# Minibinder variants against a phosphate ABC transporter substrate-binding protein

The target was the phosphate ABC transporter substrate-binding protein from a BD1-7 clade bacterium.

Target sequence: MKLSISKHWLLGLAMGMLTLPAYADIAVIKNPANTSQLNEKQVRSAYLGKLKSFNDGEEIRAYDLPSTSKDWNVFVDRVLRKTPSTLNAYWARMLFSSKGKPPRTMDTEEQILHEVANRKNAIGYVNSSMVDESVTVLFIIKD

Starting binder sequence: SSESREEFLKKMEEVFKEMFGDDYKEVFEEFAEAYKKKKYGRAKLAMAYLAKHGNPEAAELLMEAMKQ

Structure prediction before any mutation:
């Protein structure tokens, strides 16, 4: 008895592979030469100005996206556990009291990728589709 | 004068209520403390942040209030 594999099965497999989830995951990234590990809580603390240094004492340079960015909205909600309004209130309070300043905002994810690739102490977040060998992933935020 | 500064702070409190809603009180108290201590640089930095990252309408309200 011969097994018959029709062209419809092959087309079904190809169509299945083409229907991968449309959700854009976000990668939190660091420089490849940096051996430090940061978990989600530590990344949250770094972006809120509460954790200022890696374990080796080097200053954490966190890079941010503009509030018009979809990935910024996801990062703020899922990692910082804040709304845009409460985040703005948080940083206004910190600036009024001189207790810290927000991360530097870049215009694009490409700029973040470039800074992280070229600065040992930089961290950032980008769409996971942009990740290449120039950076190391700390963790993925599934959206 | 202190009366003029107090009138300014009352106006700013209403702007902060509009901008932050129920969350306004802590933010306004930090602003008012910095203002009363003449830490105007802090206030300008915080307003520049809000203008860049906040609601554009709220930023316009703050800028207009600062002109008066």
């Amino acid at each position: 008895m011969k097994l018959s594999i029709s062209k419809h099965w092959l087309l079904g497999l190809a169509m299945g592979m083409l229907t991968l989830p449309a959700y854009a995951d976000i990668a939190v990234i660091k420089n490849p030469a940096n051996t430090s590990q940061l978990n989600e809580k530590q990344v949250r603390s770094a972006y809120l100005g509460k954790l200022k240094s890696f374990n080796d004492g080097e200053e954490i340079r966190a890079y941010d996206l503009p509030s018009t960015s979809k990935d910024w909205n996801v990062f703020v909600d899922r990692v910082l556990r804040k709304t845009p309004s409460t985040l703005n209130a948080y940083w206004a309070r910190m600036l009024f009291s001189s207790k810290g300043k927000p991360p530097r905002t870049m215009d694009t994810e490409e700029q973040i990728l470039h800074e992280v690739a070229n600065r040992k102490n930089a961290i950032g977040y980008v769409n996971s589709s942009m990740v290449d060998e120039s950076v190391t992933v700390l963790f993925i935020i599934k959206d | 004068s202190s009366e003029s500064r107090e009138e300014f702070l009352k106006k700013m409190e209403e702007v902060f209520k509009e901008m932050f809603g129920d969350d306004y009180k802590e933010v306004f108290e930090e602003f008012a403390e910095a203002y009363k201590k003449k830490k105007y640089g802090r206030a300008k930095l915080a307003m520049a942040y809000l203008a860049k990252h906040g609601n554009p309408e709220a930023a316009e309200l703050l800028m207009e209030a600062m002109k008066q």

All structures and outcomes were computed rather than measured, so every statement about binding is a prediction from a modeled interface.

## Positions along the binder chain

The first variant, V27->S/G54->Q, changed helix 2 and a loop of the binder. The starting design had no reliable docking position, so neither old residue had assignable contacts. Predicted affinity was lower, and the start remained the running best. The variant's placement was equally uncertain, leaving no structural explanation.

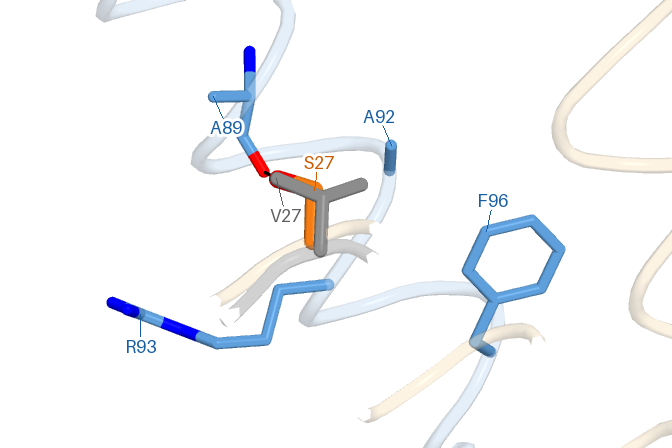
Binder V27->S near target A89, A92, R93 and F96, with the old side chain in gray, the new one in orange and target residues in blue. The close-ups each come from a single predicted structure, whose polar contacts are dashed; the description keeps to bonds found in a majority of the models.

F16->T/R42->K altered binder helices 1 and 3, again at positions with no known partners. The calculation disfavored the pair, and it was dropped. No dependable complex emerged to show which replacement mattered.

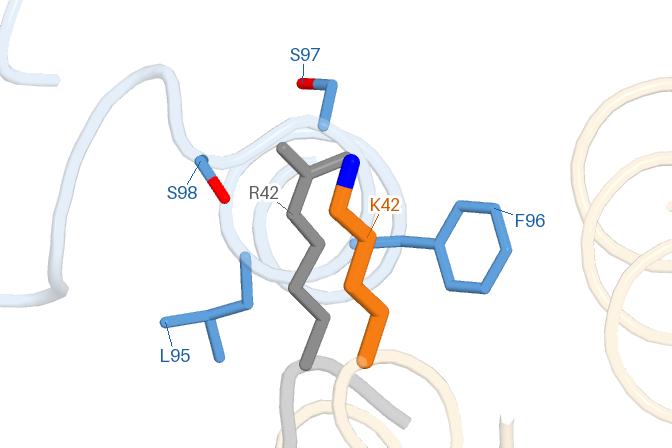
Binder R42->K with target L95, F96, S97 and S98.

M47->A shortened a helix 3 side chain whose contacts were likewise undefined. It was predicted to improve binding and became the running best. The binder now docked credibly, although A47 made no consistent contact with the target. The effect was probably indirect, perhaps through the packing of the binder's own helices.

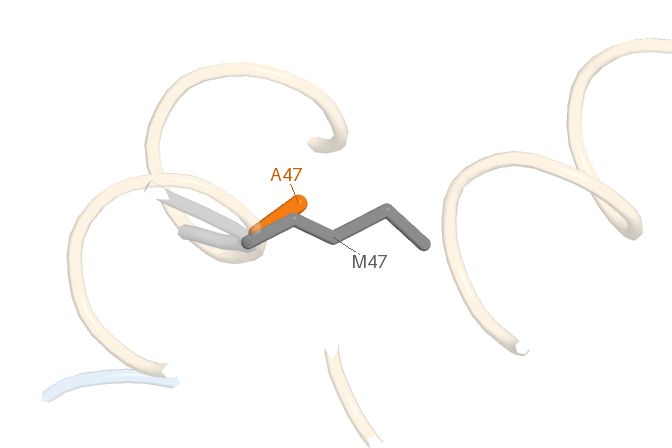
Binder M47->A, with no target residue close enough to be drawn.

A46->G/Y49->F changed two more helix 3 positions. Binder A46 had rested on target L95 and F96, while Y49 lay against target N88, W91, L95 and P102 and hydrogen-bonded to N88. Predicted affinity was much higher, and both replacements were carried forward. G46 only grazed L95 and F96; F49 lost the hydrogen bond but kept the packing and added target A92. Binder V27 reached target R93, and binder R42 traded a hydrogen bond with target S98 for one with the S97 backbone. Removing a methyl group may have let the helix settle closer, though this variant could not separate the two replacements.

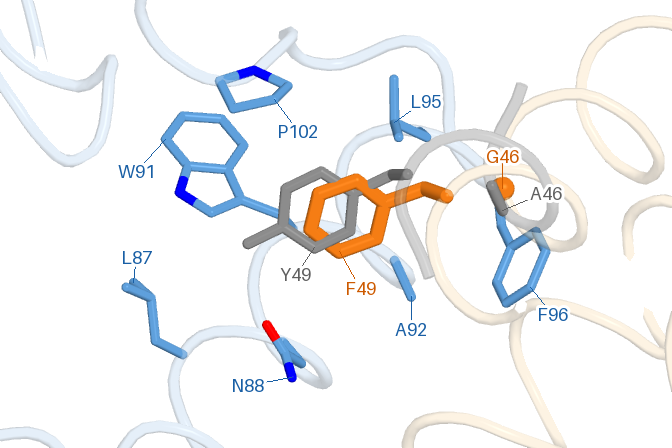
Binder A46->G/Y49->F with target L87, N88, W91, A92, L95, F96 and P102.

## The face opposite target N88 to S97

In R42->N/F49->I, the original arginine had hydrogen-bonded to the backbone of target F96 and S97, and the phenylalanine had covered target N88, W91, A92, L95 and P102. The variant was strongly disfavored by the calculation and was discarded. It had no reliable docking position. Asparagine may have been too short to reach the backbone, and branched isoleucine a poor substitute for a flat ring.

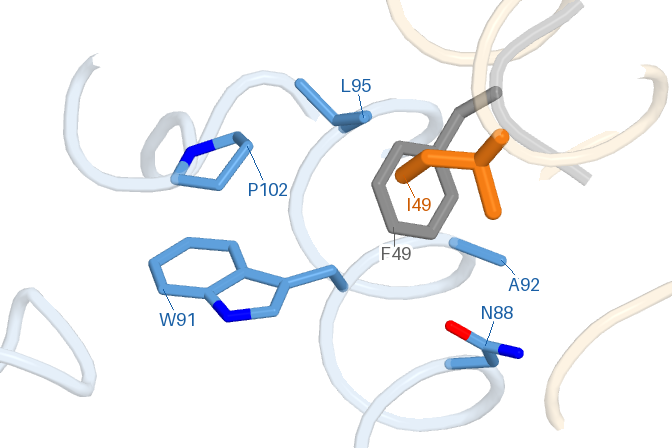
Binder F49->I with target N88, W91, A92, L95 and P102.

E30->R/A34->V modified helix 2, where binder E30 lay against target R93 and F96, and A34 brushed F96. The pair was expected to hurt considerably, so the running best stood. The complex became uncertain. A positive charge beside target R93 could have been repulsive, and valine might have crowded the helix.

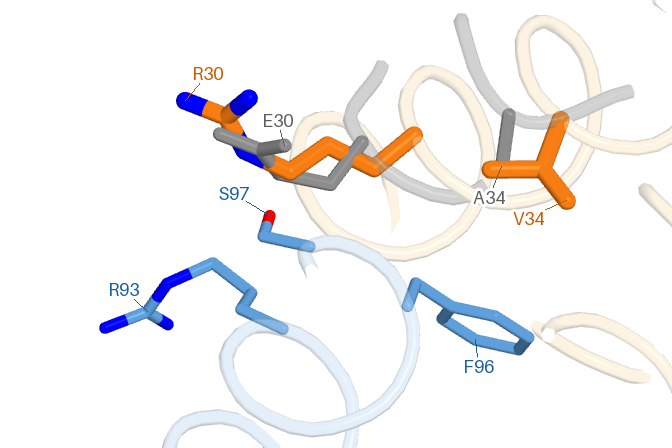
Binder E30->R/A34->V with target R93, F96 and S97.

F16->Q/H53->N replaced a helix 1 ring that touched target F96 and a helix 3 histidine whose backbone hydrogen-bonded to target N88. Predicted affinity fell sharply, and neither change was kept. No trustworthy arrangement remained. Since asparagine could in principle make the same backbone bond, the loss of nonpolar surface at position 16 was a plausible cause.

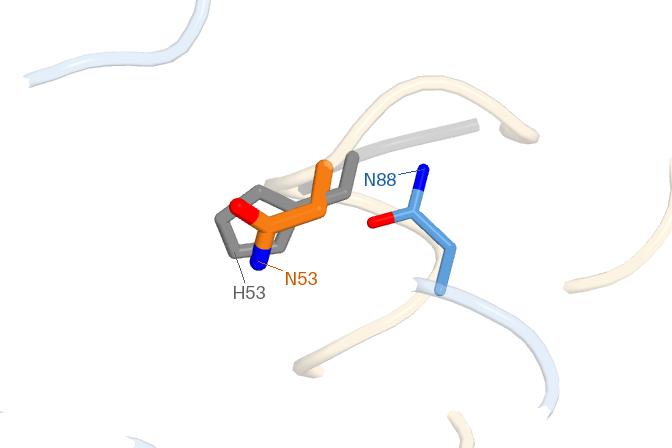
Binder H53->N with target N88.

F31->E/R42->M removed another binder ring in contact with target F96, along with the arginine bonded to the F96 and S97 backbone. The calculation weighed heavily against this variant, which was set aside. Its docking was unresolved. Glutamate would have put a charge in a nonpolar cluster, while methionine lacked arginine's hydrogen-bond donors.

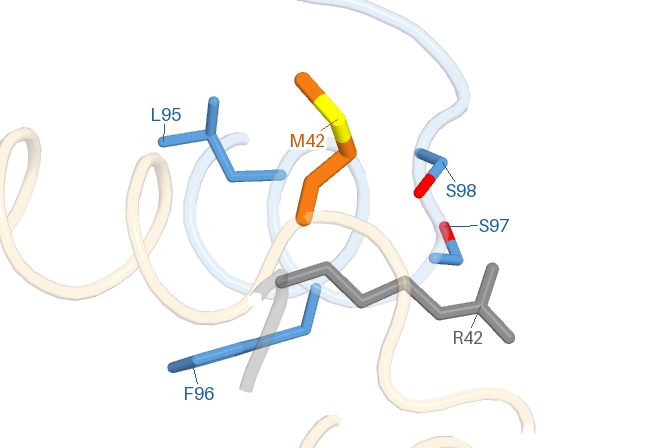
Binder R42->M with target L95, F96, S97 and S98.

V27->W/L50->I involved two aliphatic binder residues: V27 had touched target A89, R93 and F96, and L50 had touched N88, A92 and F96. The pair was predicted to impair binding severely and was not retained. The model gave no dependable contacts. Tryptophan was probably too large to sit against the target helix, and isoleucine's branching may have fitted poorly as well.

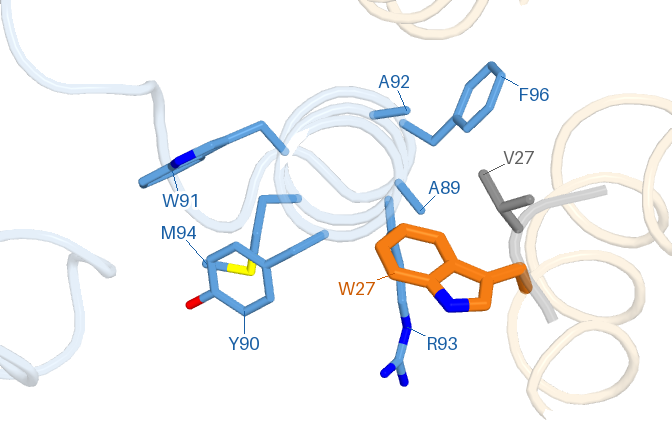
Binder V27->W with target A89, Y90, W91, A92, R93, M94 and F96.

F49->M/L50->Q changed adjacent binder residues that together spanned target N88, W91, A92, L95, F96 and P102. Predicted affinity was far lower, leaving the running best unchanged. The binder could no longer be placed reliably. Losing the ring, adding a polar amide beside F96, or both could have weakened this largely nonpolar contact.

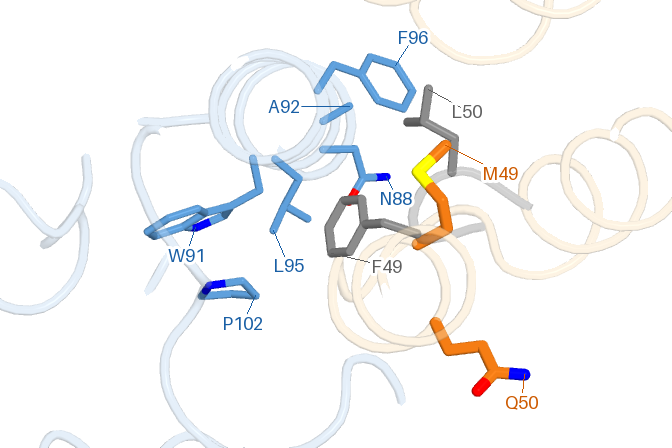
Binder F49->M/L50->Q with target N88, W91, A92, L95, F96 and P102.

F31->I/G46->V reshaped the area where binder F31 met target F96 and G46 skimmed target L95 and F96. It was expected to hurt badly and was dropped. No credible complex formed. Valine may have filled space needed for close approach, although a contribution from I31 could not be excluded.

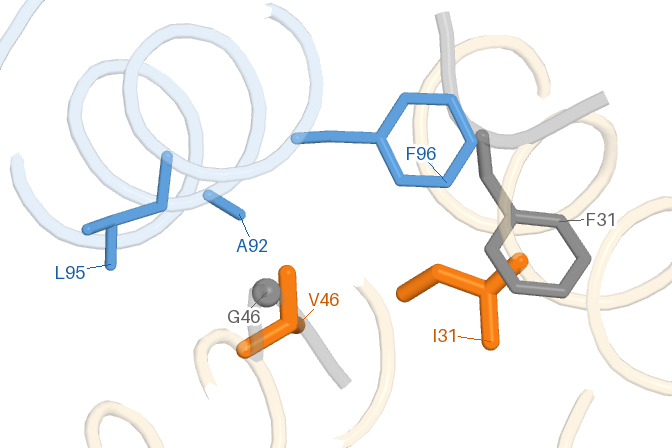
Binder F31->I/G46->V with target A92, L95 and F96.

## Helix 3, its neighbors and the N-terminus

L45->K/H53->R placed basic residues in helix 3, where binder L45 had lightly touched target L95 and the H53 backbone had bonded to target N88. The calculation favored the variant, which became the running best. K45 remained marginal to the interface, whereas R53 lay against target S67 and N88 and hydrogen-bonded to N88. Binder R42 gained contact with target S98 but lost its backbone hydrogen bonds, and a salt bridge between binder E26 and target R93 disappeared. Arginine's longer reach was a likely benefit, but it was not tested alone.

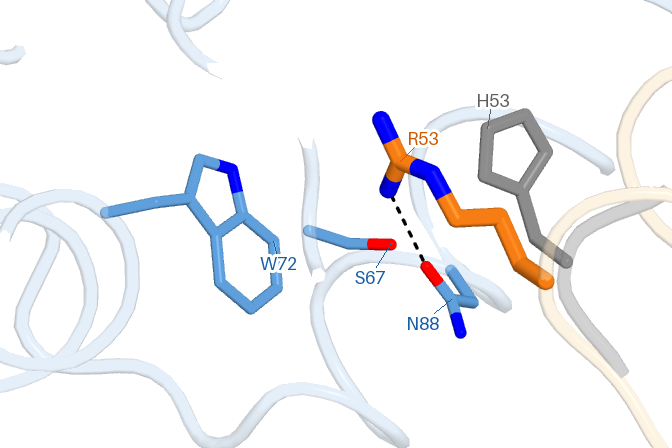
Binder H53->R with target S67, W72 and N88.

A34->T/F49->R replaced a binder alanine at the edge of target F96 and the ring lying on target N88, W91, L95 and P102. The pair was predicted to impair binding greatly and was discarded. Docking was again indeterminate. A charged side chain probably suited that mostly nonpolar surface poorly, though branched T34 may also have interfered.

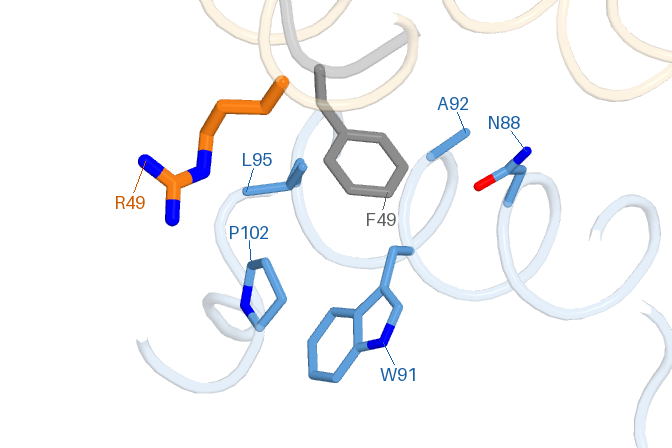
Binder F49->R with target N88, W91, A92, L95 and P102.

F20->Y/E30->W enlarged binder F20, which touched target A89 from helix 1, and E30, which touched target R93 and F96. Predicted affinity dropped steeply, and the running best was retained. The variant lacked a reliable placement. Either added group might have clashed, and tryptophan also removed a negative charge near R93.

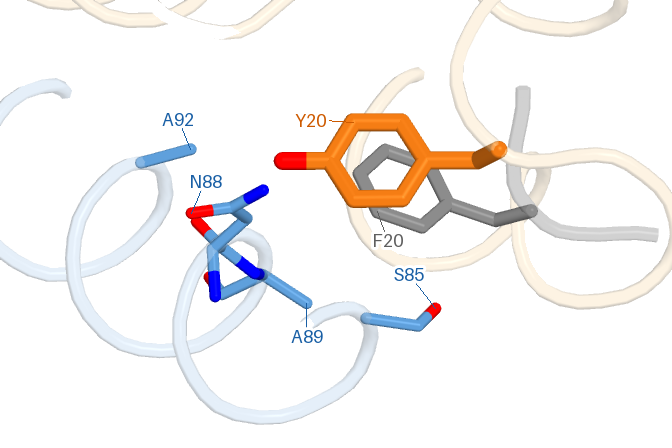
Binder F20->Y with target S85, N88, A89 and A92.

The single replacement A43->Y enlarged a helix 3 residue that had only grazed target F96. It was strongly disfavored by the calculation and not kept. Y43 still made only marginal contact with F96, and the salt bridge from binder E26 to target R93 returned. These contacts did not explain the loss; the rigid, hydroxyl-bearing ring may have fitted poorly between the binder's helices.

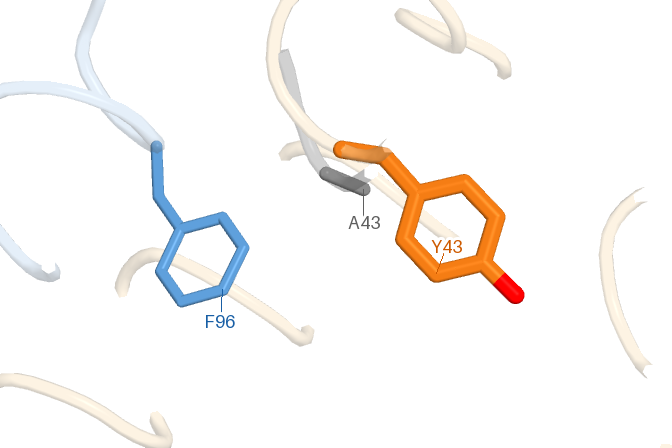
Binder A43->Y with target F96.

F49->Y restored the original tyrosine where the binder's phenylalanine lay on target N88, W91, L95 and P102. Predicted affinity was essentially unchanged, and F49 stayed. Y49 touched the same residues, and the bridge from binder E26 to target R93 reappeared. The ring therefore seemed to matter more than the hydroxyl. This pointed to G46 as the main source of the earlier A46->G/Y49->F gain, although the background had since changed.

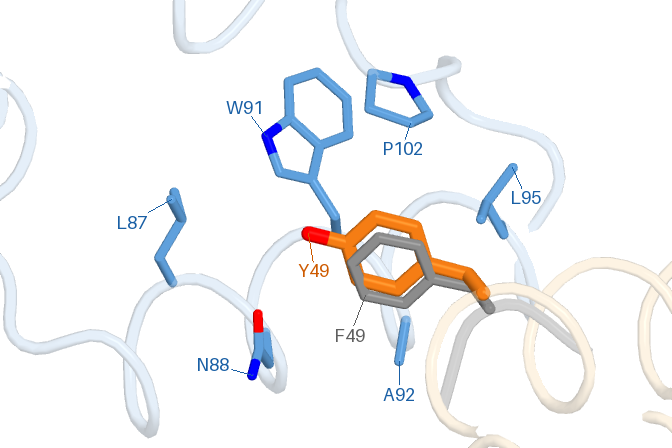
Binder F49->Y with target L87, N88, W91, A92, L95 and P102.

F31->M/A43->L changed two binder residues facing target F96, which F31 had contacted fully and A43 only lightly. The pair was expected to help and became the running best. Both M31 and L43 packed against F96. The binder's M19 backbone gained a hydrogen bond to target S85, and binder D23 gained one to target T86. Binder V27 shifted from target R93 to A92, which binder L50 no longer touched. Flexible methionine may have made room for leucine, a smaller and less polar residue than the tyrosine tried there, but neither replacement was isolated.

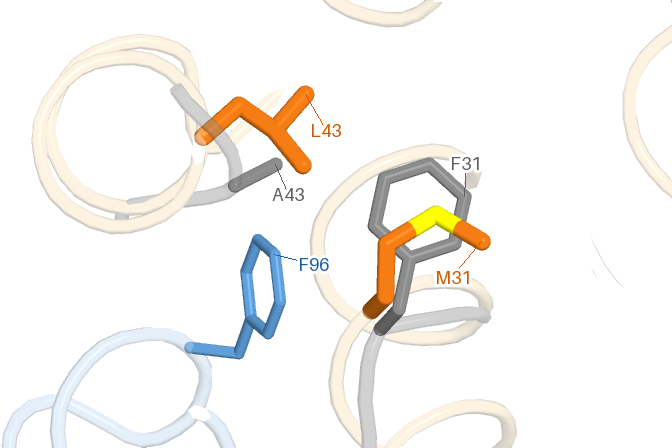
Binder F31->M/A43->L with target F96.

E3->L/R5->P altered the start of binder helix 1, where neither residue had a persistent target contact. The calculation showed no appreciable difference, and the pair was not adopted. L3 and P5 also stayed clear of the target, which probably explained the tolerance.

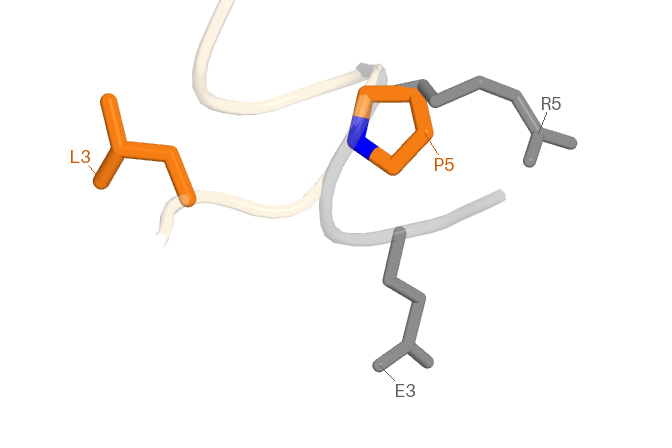
Binder E3->L/R5->P, with the old binder laid onto the new pose and no target residue close enough to be drawn.

## The interface as a whole

The best design combined F31->M/A43->L/L45->K/A46->G/M47->A/Y49->F/H53->R. Its interface was modeled with confidence, and its predicted affinity was far higher than that of the start.

Final binder sequence: SSESREEFLKKMEEVFKEMFGDDYKEVFEEMAEAYKKKKYGRLKKGAAFLAKRGNPEAAELLMEAMKQ

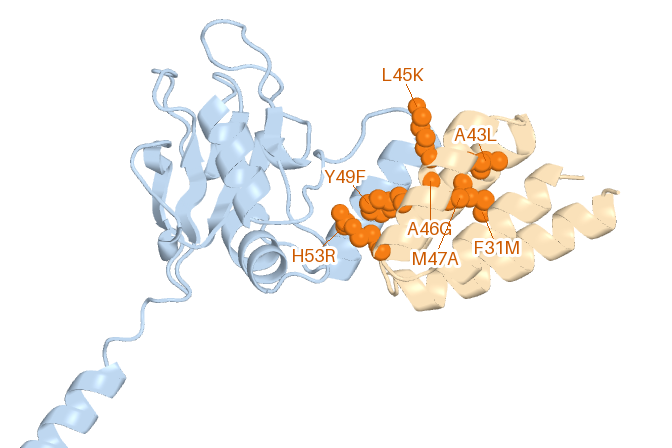
The whole final complex, with the target in pale blue, the binder in pale orange and side chains that differ from the start as orange spheres.

The predictions favored a close nonpolar enclosure of target F96, supplied mainly by binder F16, V27, M31, L43 and L62, with E30 and R42 alongside. They also favored an aromatic ring at binder position 49, either phenylalanine or tyrosine, over target W91, L95 and P102. Small residues were preferred at binder positions 46 and 47, the latter without any direct contact.

Around this core, the favored design placed binder F20 on target N88 and A89, R53 at target N88 and S67, and R42 along target F96 to S98. Acidic E26 and E30 flanked target R93, while binder D23 and the M19 backbone hydrogen-bonded to target T86 and S85.

The clearest replacement to avoid was tyrosine at binder position 43. On the weaker evidence of paired replacements, the predictions also disfavored polar residues at binder positions 16, 27, 31 and 50, nonaromatic residues at 49, tryptophan at 27 or 30, branched side chains at 34 or 46, a positive charge at 30, and loss of R42.